# Side-chain requirements for a minibinder against a DinB superfamily protein

A surface made of loops and helices, with hydrophobic side chains scattered among charged ones, poses a difficult chemical problem. A binder must cover the nonpolar patches while compensating the polar groups it strips of water. Such a site on a bacterial DinB superfamily protein was examined through a ranked series of variants of an 86-residue helical minibinder. All structures and effects on binding were computed, and none was tested experimentally.

Target sequence: MARWPWFERPFRFDYPASKFPELLERWRGTPARLEERLAGVGDEAAARSDGRGWSIKQNVGHLIDLDYLPVRRLGEILAGEATLVAADLTNRRTNEGDHNARPLADLLADFRRGRMAGAAKFEAVPESDWGRAALHPRLKQPMRIVDILHFDSEHDDYHLGRIAELLRTL

Starting binder sequence: GLEEEVRAMLALIKEVLADNPQPKDMAEQILRVIAAKKTRLGELEAAGDPADAAEIELLRGQIKDYEKGLQDMIGYQQEENRKRAQ

Each candidate was made from, and compared with, the best design up to that point, termed the reference.

## Contacts along binder helices 2 and 3

The first candidate combined Met73Asn and Tyr76Glu in binder helix 3. Met73 had rested on target Thr90, while Tyr76 lay against target Arg92 and hydrogen-bonded to Glu96. The pair was predicted to be strongly unfavorable and was set aside. No reliable bound arrangement emerged. Lost nonpolar surface and a new carboxylate near target Glu96 were plausible causes, but could not be separated.

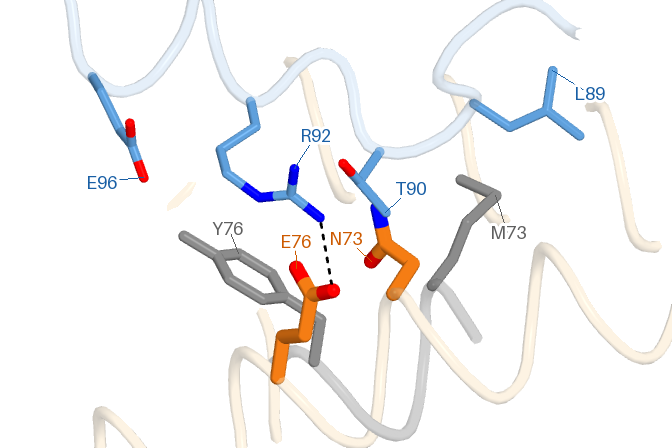
Met73Asn and Tyr76Glu near target Leu89, Thr90, Arg92 and Glu96, with old side chains in gray, new ones in orange and target residues in blue. Only one of the repeated predictions is pictured each time, with dashes for its possible hydrogen bonds; the text counts only contacts that most of the models share.

In binder helix 2, Gln22Val and Arg32Gln replaced a glutamine lying against target Gly53 and Trp54 and an arginine salt-bridged to target Glu8. Relative to the reference, they greatly weakened the predicted association and were dropped. The binder could not be placed with confidence. Loss of the ion pair may have contributed, as may the short, branched, nonpolar valine.

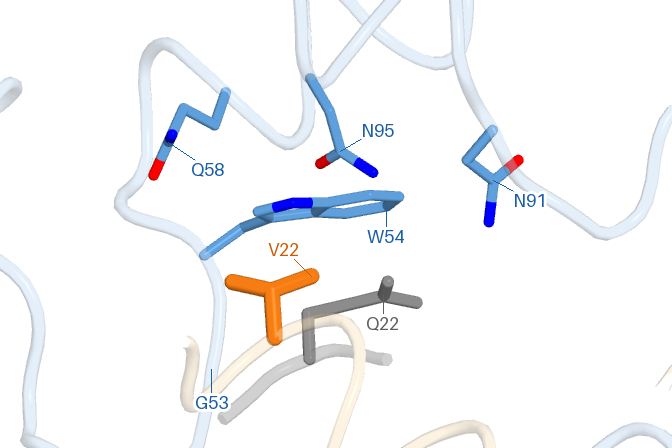
Gln22Val beside target Gly53, Trp54, Asn91 and Asn95.

Tyr66Trp enlarged a helix 3 ring that had both leaned on target Arg138 and hydrogen-bonded to it. The edit was classed as affinity-neutral in the prediction, and tyrosine stayed. Tryptophan lost the hydrogen bond but remained against Arg138 and reached target Phe7, suggesting that either aromatic face could serve here.

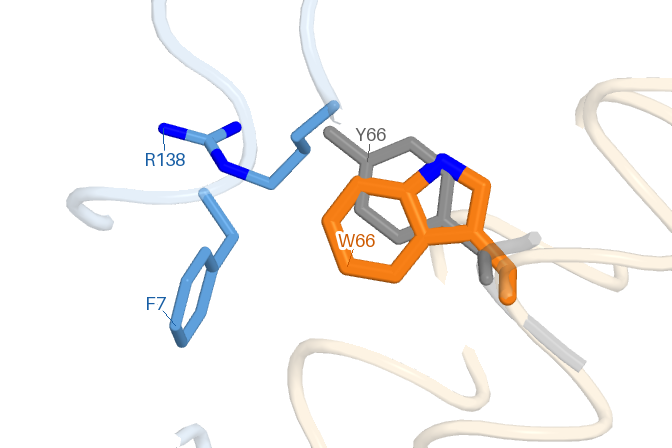
Tyr66Trp with target Phe7 and Arg138.

## The basic patch and the N-terminal segment of the target

Asp65Ala removed a helix 3 carboxylate that had formed a salt bridge with target Lys140. Its computed effect was strongly favorable, and this candidate became the reference. The alanine settled against target Arg138. An exposed salt bridge often barely repays the cost of desolvation, so a small, helix-favoring residue may have fitted more cheaply beside the arginine.

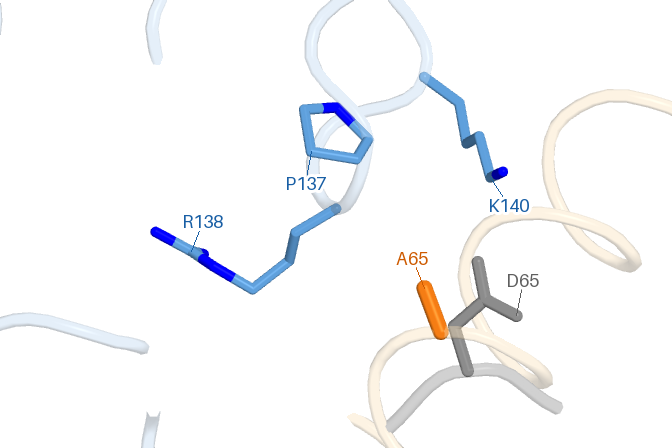
Asp65Ala near target Pro137, Arg138 and Lys140.

One turn away, Gln62Tyr replaced an amide that hydrogen-bonded to the backbone of target Leu139 and lay against Lys140. The modelled association was much weaker than that of the reference, and the edit was discarded. No dependable complex was obtained. The long, rigid ring probably could not reproduce the close approach of glutamine to the target backbone.

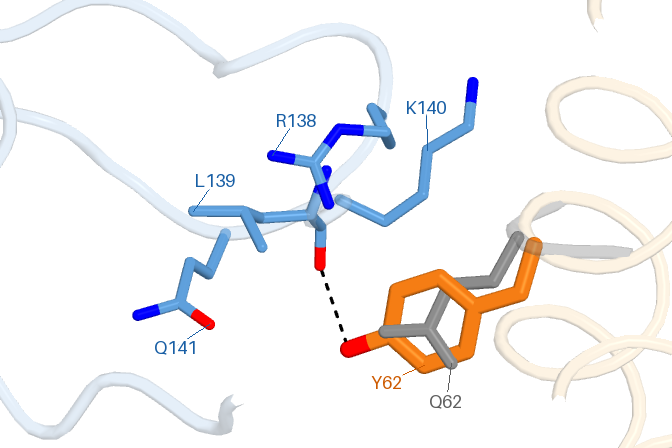
Gln62Tyr alongside target Arg138, Leu139, Lys140 and Gln141.

Gln29Met and Arg32Trp were introduced together in helix 2. Gln29 had contacted target Pro5 and Phe7 and hydrogen-bonded to the backbone of Trp6 and Phe7, while binder Arg32 paired with target Glu8. The combination was predicted to be sharply affinity-reducing and was not kept. Its binding geometry remained uncertain. Removal of Arg32 had again accompanied a large loss, although again alongside another edit.

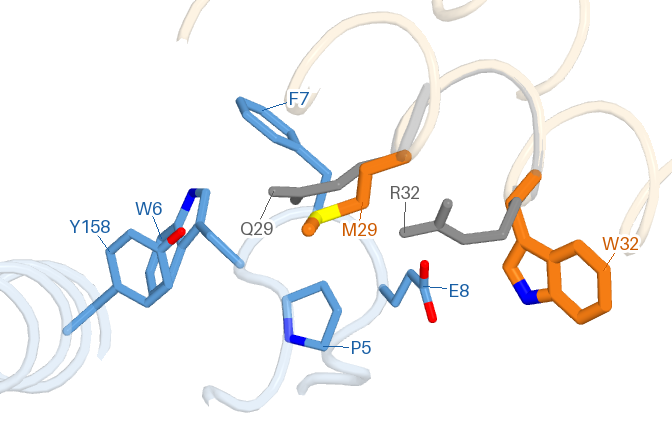
Gln29Met and Arg32Trp, superimposed on the earlier design's pose, near target Pro5, Trp6, Phe7, Glu8 and Tyr158.

## Around target Phe7 and at the margins of the site

The next candidate carried Met26Glu in helix 2 and Glu80Arg in helix 3. Met26 had nestled against target Phe7 and Leu89, and Glu80 sat near the like charge of target Glu96. The prediction was favorable, and both edits entered the reference.

Binder Glu26 kept the contact with target Phe7 and hydrogen-bonded to Asn91, whereas Arg80 only grazed target Asn95 and Glu96. Elsewhere, binder Gln22 gained a hydrogen bond to the target Trp54 backbone, and Arg32 packed against target Glu8. Relief of charge repulsion offered a reasonable explanation, but neither edit was tested alone.

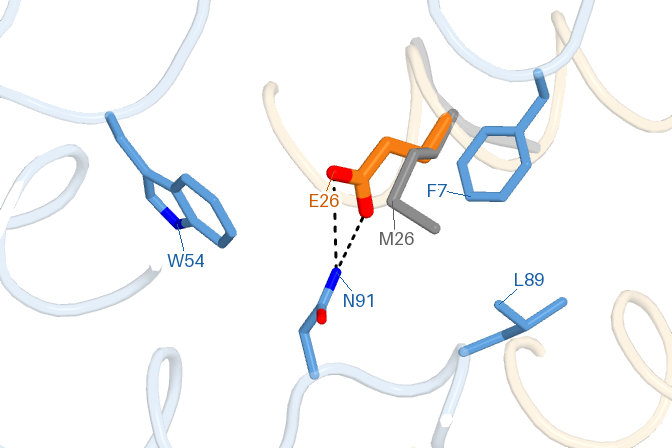
Met26Glu among target Phe7, Trp54, Leu89 and Asn91.

Gln29Val removed the binder amide that lay over target Pro5 and Phe7 and bonded to the backbone of Trp6 and Phe7. It did not appreciably alter the predicted association, and the reference stood. Valine touched target Met1 and Pro5, binder Asp25 also reached Met1, and binder Tyr66 hydrogen-bonded to the target Phe7 backbone. These gains may have offset the loss of the hydrogen bonds from binder positions 22, 26 and 29 and of Arg32 packing.

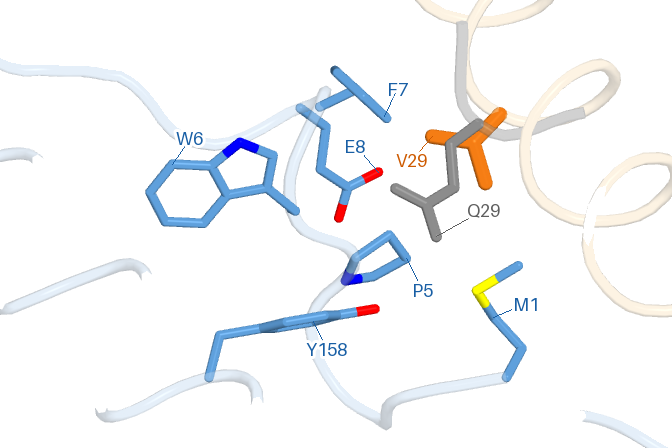
Gln29Val with target Met1, Pro5, Trp6 and Phe7.

Leu58Ala and Arg80Trp lay toward opposite ends of helix 3, where Leu58 rested on target Lys140 and Arg80 skimmed target Asn95 and Glu96. The pair was computed to be affinity-reducing and was rejected. Alanine scarcely reached Lys140, and tryptophan found no lasting partner. Uncovering the aliphatic part of the lysine could explain the decline, although an unpartnered indole may also have carried a cost.

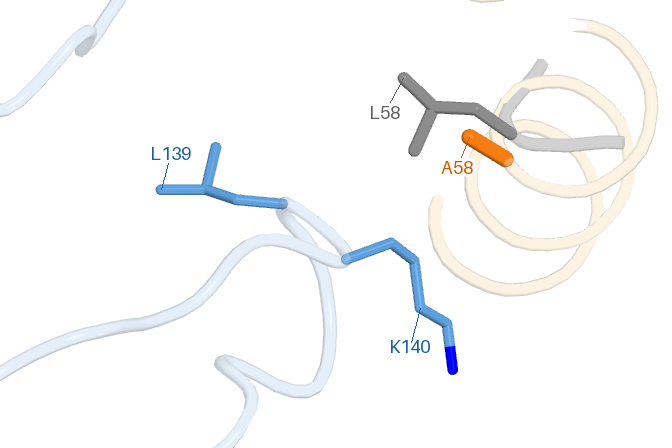
Leu58Ala beside target Leu139 and Lys140.

Ala8Glu, at a binder helix 1 position with no persistent target contact, was paired with Arg80Gln at the fringe of target Asn95 and Glu96. Essentially no effect was predicted, and neither edit was retained. The new glutamate stayed out of contact, and Gln80 brushed target Glu96. Binder Gln29 gained contact with target Glu8, while Glu26 lost its bond to target Asn91. A positive charge at position 80 thus appeared dispensable.

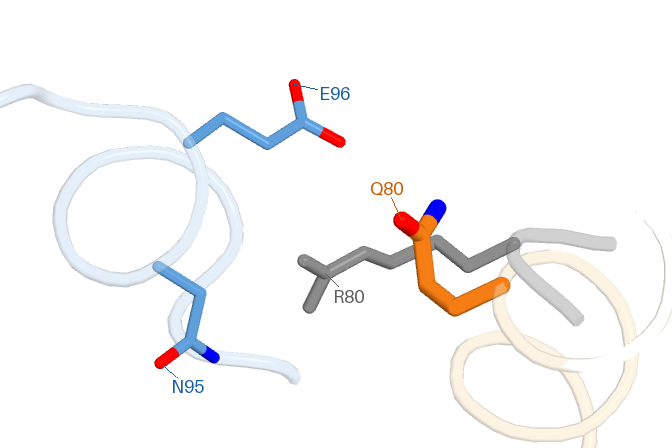
Arg80Gln near target Asn95 and Glu96.

Gln22Phe and Tyr76Ile substituted hydrocarbon for polar groups. Gln22 had adjoined target Gly53 and Trp54, bonding to the latter's backbone, while Tyr76 spanned target Thr90, Arg92 and Glu96 and hydrogen-bonded to that glutamate. The edits greatly weakened the modelled association relative to the reference and were abandoned.

Phe22 contacted target Gly53, Trp54 and Arg162 without the backbone bond, and Ile76 reached only target Thr90. Binder Met73 left target Leu89, although Arg80 gained a salt bridge with target Glu96. The missing hydrogen bonds and the shorter reach of isoleucine probably outweighed the added contacts.

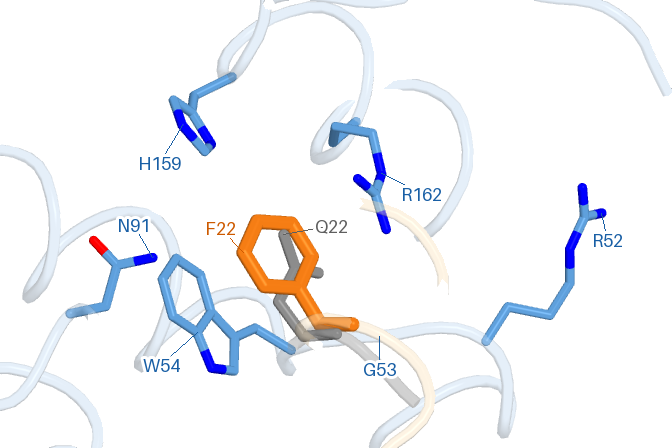
Gln22Phe with target Arg52, Gly53, Trp54 and Arg162.

Gln78Glu added a charge at a helix 3 position that made no sustained contact with the target. It was predicted to be affinity-neutral and was not carried forward. The glutamate likewise found no partner, as would be expected outside the interface.

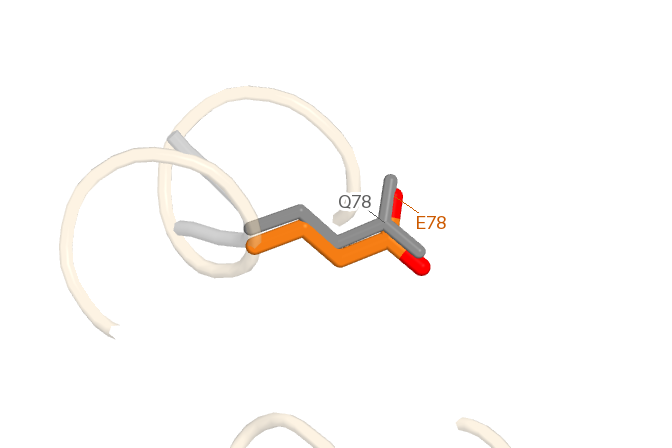
Gln78Glu, with no target residue close enough to be drawn.

Ile30Met and Tyr66Gln altered a helix 2 residue resting on target Phe7 and the ring that lay against, and hydrogen-bonded to, target Arg138. The computed effect was unfavorable, leaving the reference unchanged. Met30 still met target Phe7, now joined by binder Met73, but Gln66 hardly reached Arg138. Packing of binder Ala65 on target Arg138 and of Arg32 on target Glu8 also disappeared. Given the earlier tolerance of tryptophan, loss of the aromatic face was a likely cause, though Met30 could not be excluded.

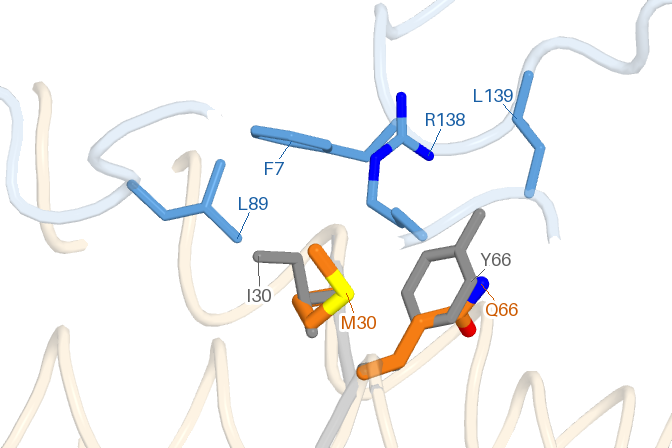
Ile30Met and Tyr66Gln near target Phe7, Leu89, Arg138 and Leu139.

Ile30Leu and Met73Ile reshaped the hydrophobic side chains that lay against target Phe7 and Leu89, respectively. Together they strengthened the predicted association, and the candidate became the reference. Leu30 remained on Phe7, while Ile73 made only glancing contact with target Leu89 and Thr90. These contacts did not explain the gain. The greater helix propensity of leucine was one possibility, but the edits were not separated.

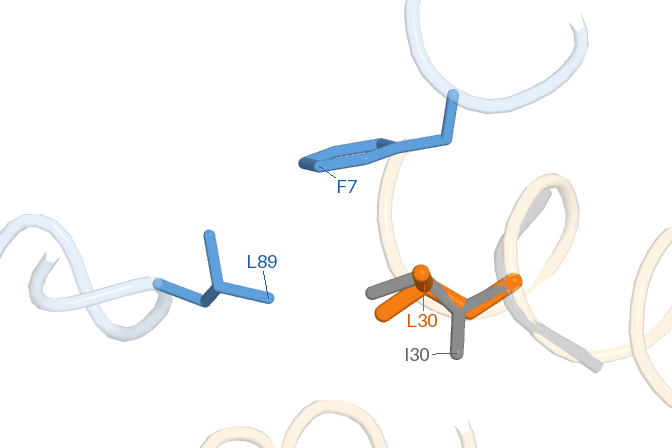
Ile30Leu beside target Phe7 and Leu89.

## Polar positions facing the target loops

Gln22Glu and Gln29Glu converted binder amides to carboxylates. Gln22 had lain on target Gly53 and Trp54 and bonded to the Trp54 backbone, while Gln29 lay on target Pro5 and Phe7 and bonded to the backbone of Trp6 and Phe7. The pair was classed as affinity-neutral in the prediction and was not adopted.

Glu22 formed salt bridges with target Arg3 and Arg162, and its main chain hydrogen-bonded to that of target Arg52. Glu29 kept the Phe7 backbone bond. Binder Asp25 and Glu79 paired with target Arg52 and Arg92, respectively, while binder Pro21 withdrew from target Gly51 and Gly53. Desolvation and lost packing may have cancelled the benefit of the new ion pairs.

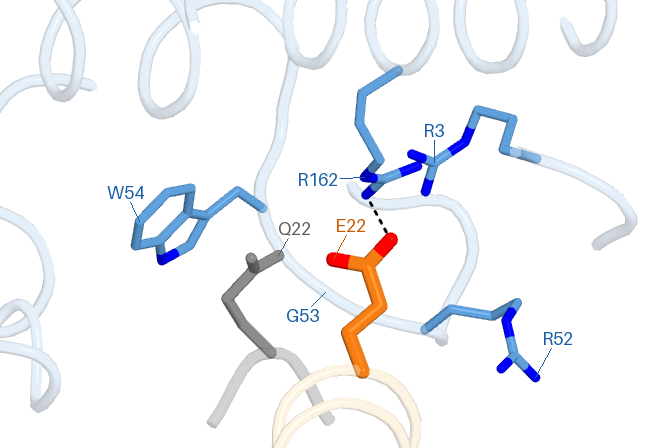
Gln22Glu among target Arg3, Arg52, Gly53, Trp54 and Arg162.

Gln29Glu was then made alone, at the same contact with target Pro5, Trp6 and Phe7. No appreciable effect was computed, and glutamine stayed. Glutamate held on to Pro5 and the Phe7 backbone but lost the bond to Trp6. Binder Gln22 gained hydrogen bonds to target Arg52 and Arg162, while Pro21 again left target Gly51 and Gly53. As with valine, the amide at position 29 seemed replaceable.

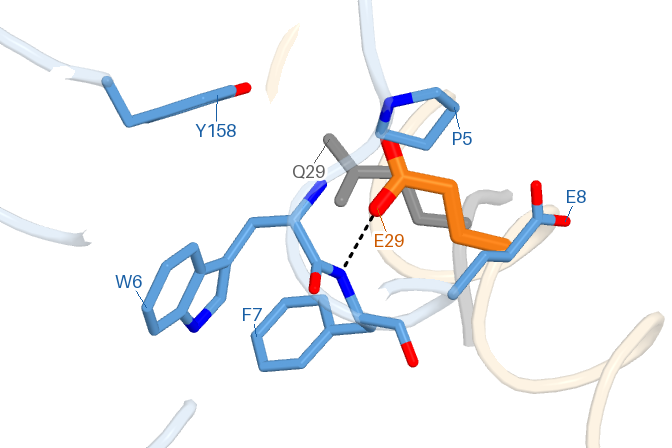
Gln29Glu near target Pro5, Trp6, Phe7 and Glu8.

Asp72Leu placed a hydrophobic side chain at a helix 3 position that had only brushed target Thr90. Relative to the reference, it severely weakened the predicted association and was rejected. No trustworthy placement of the binder resulted, and the slight original contact did not account for so large a change. The position may have needed a small or well-hydrated residue.

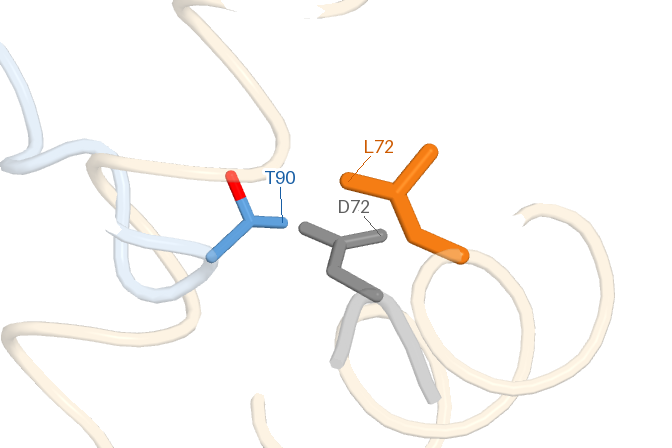
Asp72Leu, superimposed on the earlier design's pose, beside target Thr90.

Glu26Tyr put an aromatic ring where the binder glutamate had touched target Phe7 and hydrogen-bonded to Asn91. It was computed to be affinity-neutral, and the reference was retained. Tyrosine kept the Phe7 contact without the hydrogen bond, while binder Leu30 and Val33 gained packing on target Leu89 and Phe7, respectively. Binder Gln22 exchanged its bond to target Trp54 for one to Asn95. The gains and losses apparently balanced.

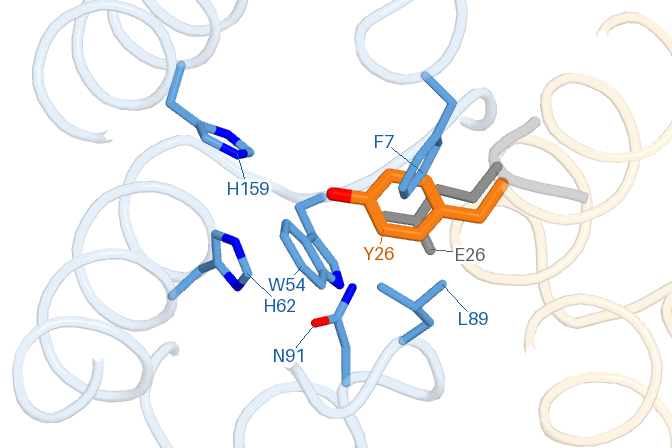
Glu26Tyr among target Phe7, Trp54, Leu89 and Asn91.

## The interface as a whole

The best design carried Met26Glu, Ile30Leu, Asp65Ala, Met73Ile and Glu80Arg. It ranked far above the start in the predictions, and its interface was modelled with confidence.

Final binder sequence: GLEEEVRAMLALIKEVLADNPQPKDEAEQLLRVIAAKKTRLGELEAAGDPADAAEIELLRGQIKAYEKGLQDIIGYQQERNRKRAQ

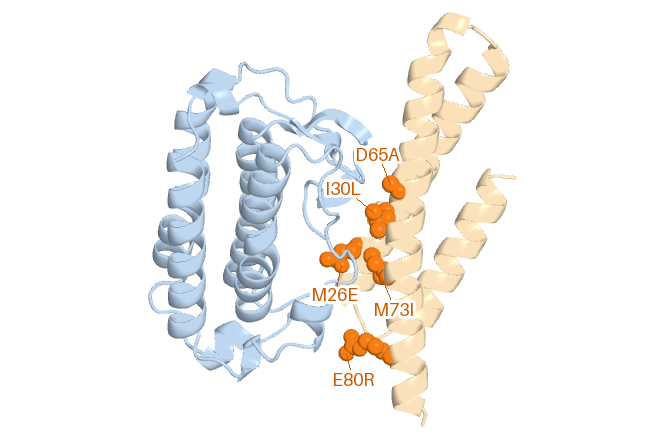
The final complex, with the target in pale blue, the binder in pale orange and side chains that differ from the start as orange spheres.

On binder helix 2, the predictions favored glutamine or glutamate at position 22 beside the target Gly53 loop, leucine at 30 against target Phe7, and arginine at 32 opposite target Glu8, although all three preferences rested on paired edits. Binder Pro21 and Val33 added packing but were never varied. Positions 26 and 29 were more permissive, the former accepting glutamate or tyrosine and the latter glutamine, glutamate or valine.

On binder helix 3, single edits supported glutamine at 62 against the target Leu139 backbone, alanine at 65 and either tyrosine or tryptophan at 66 beside target Arg138, and aspartate at 72. Paired edits pointed less firmly to leucine at 58 on target Lys140, a hydrophobic residue at 73, tyrosine at 76 across target Thr90, Arg92 and Glu96, and arginine or glutamine at 80.

The predictions argued against aspartate at binder position 65, acids facing target Glu96, and bulky, largely nonpolar replacements at binder positions 22, 32, 62 and 72. Overall, they favored close packing around target Phe7 and Arg138 within a well-matched polar border, and did not reliably reward additional salt bridges.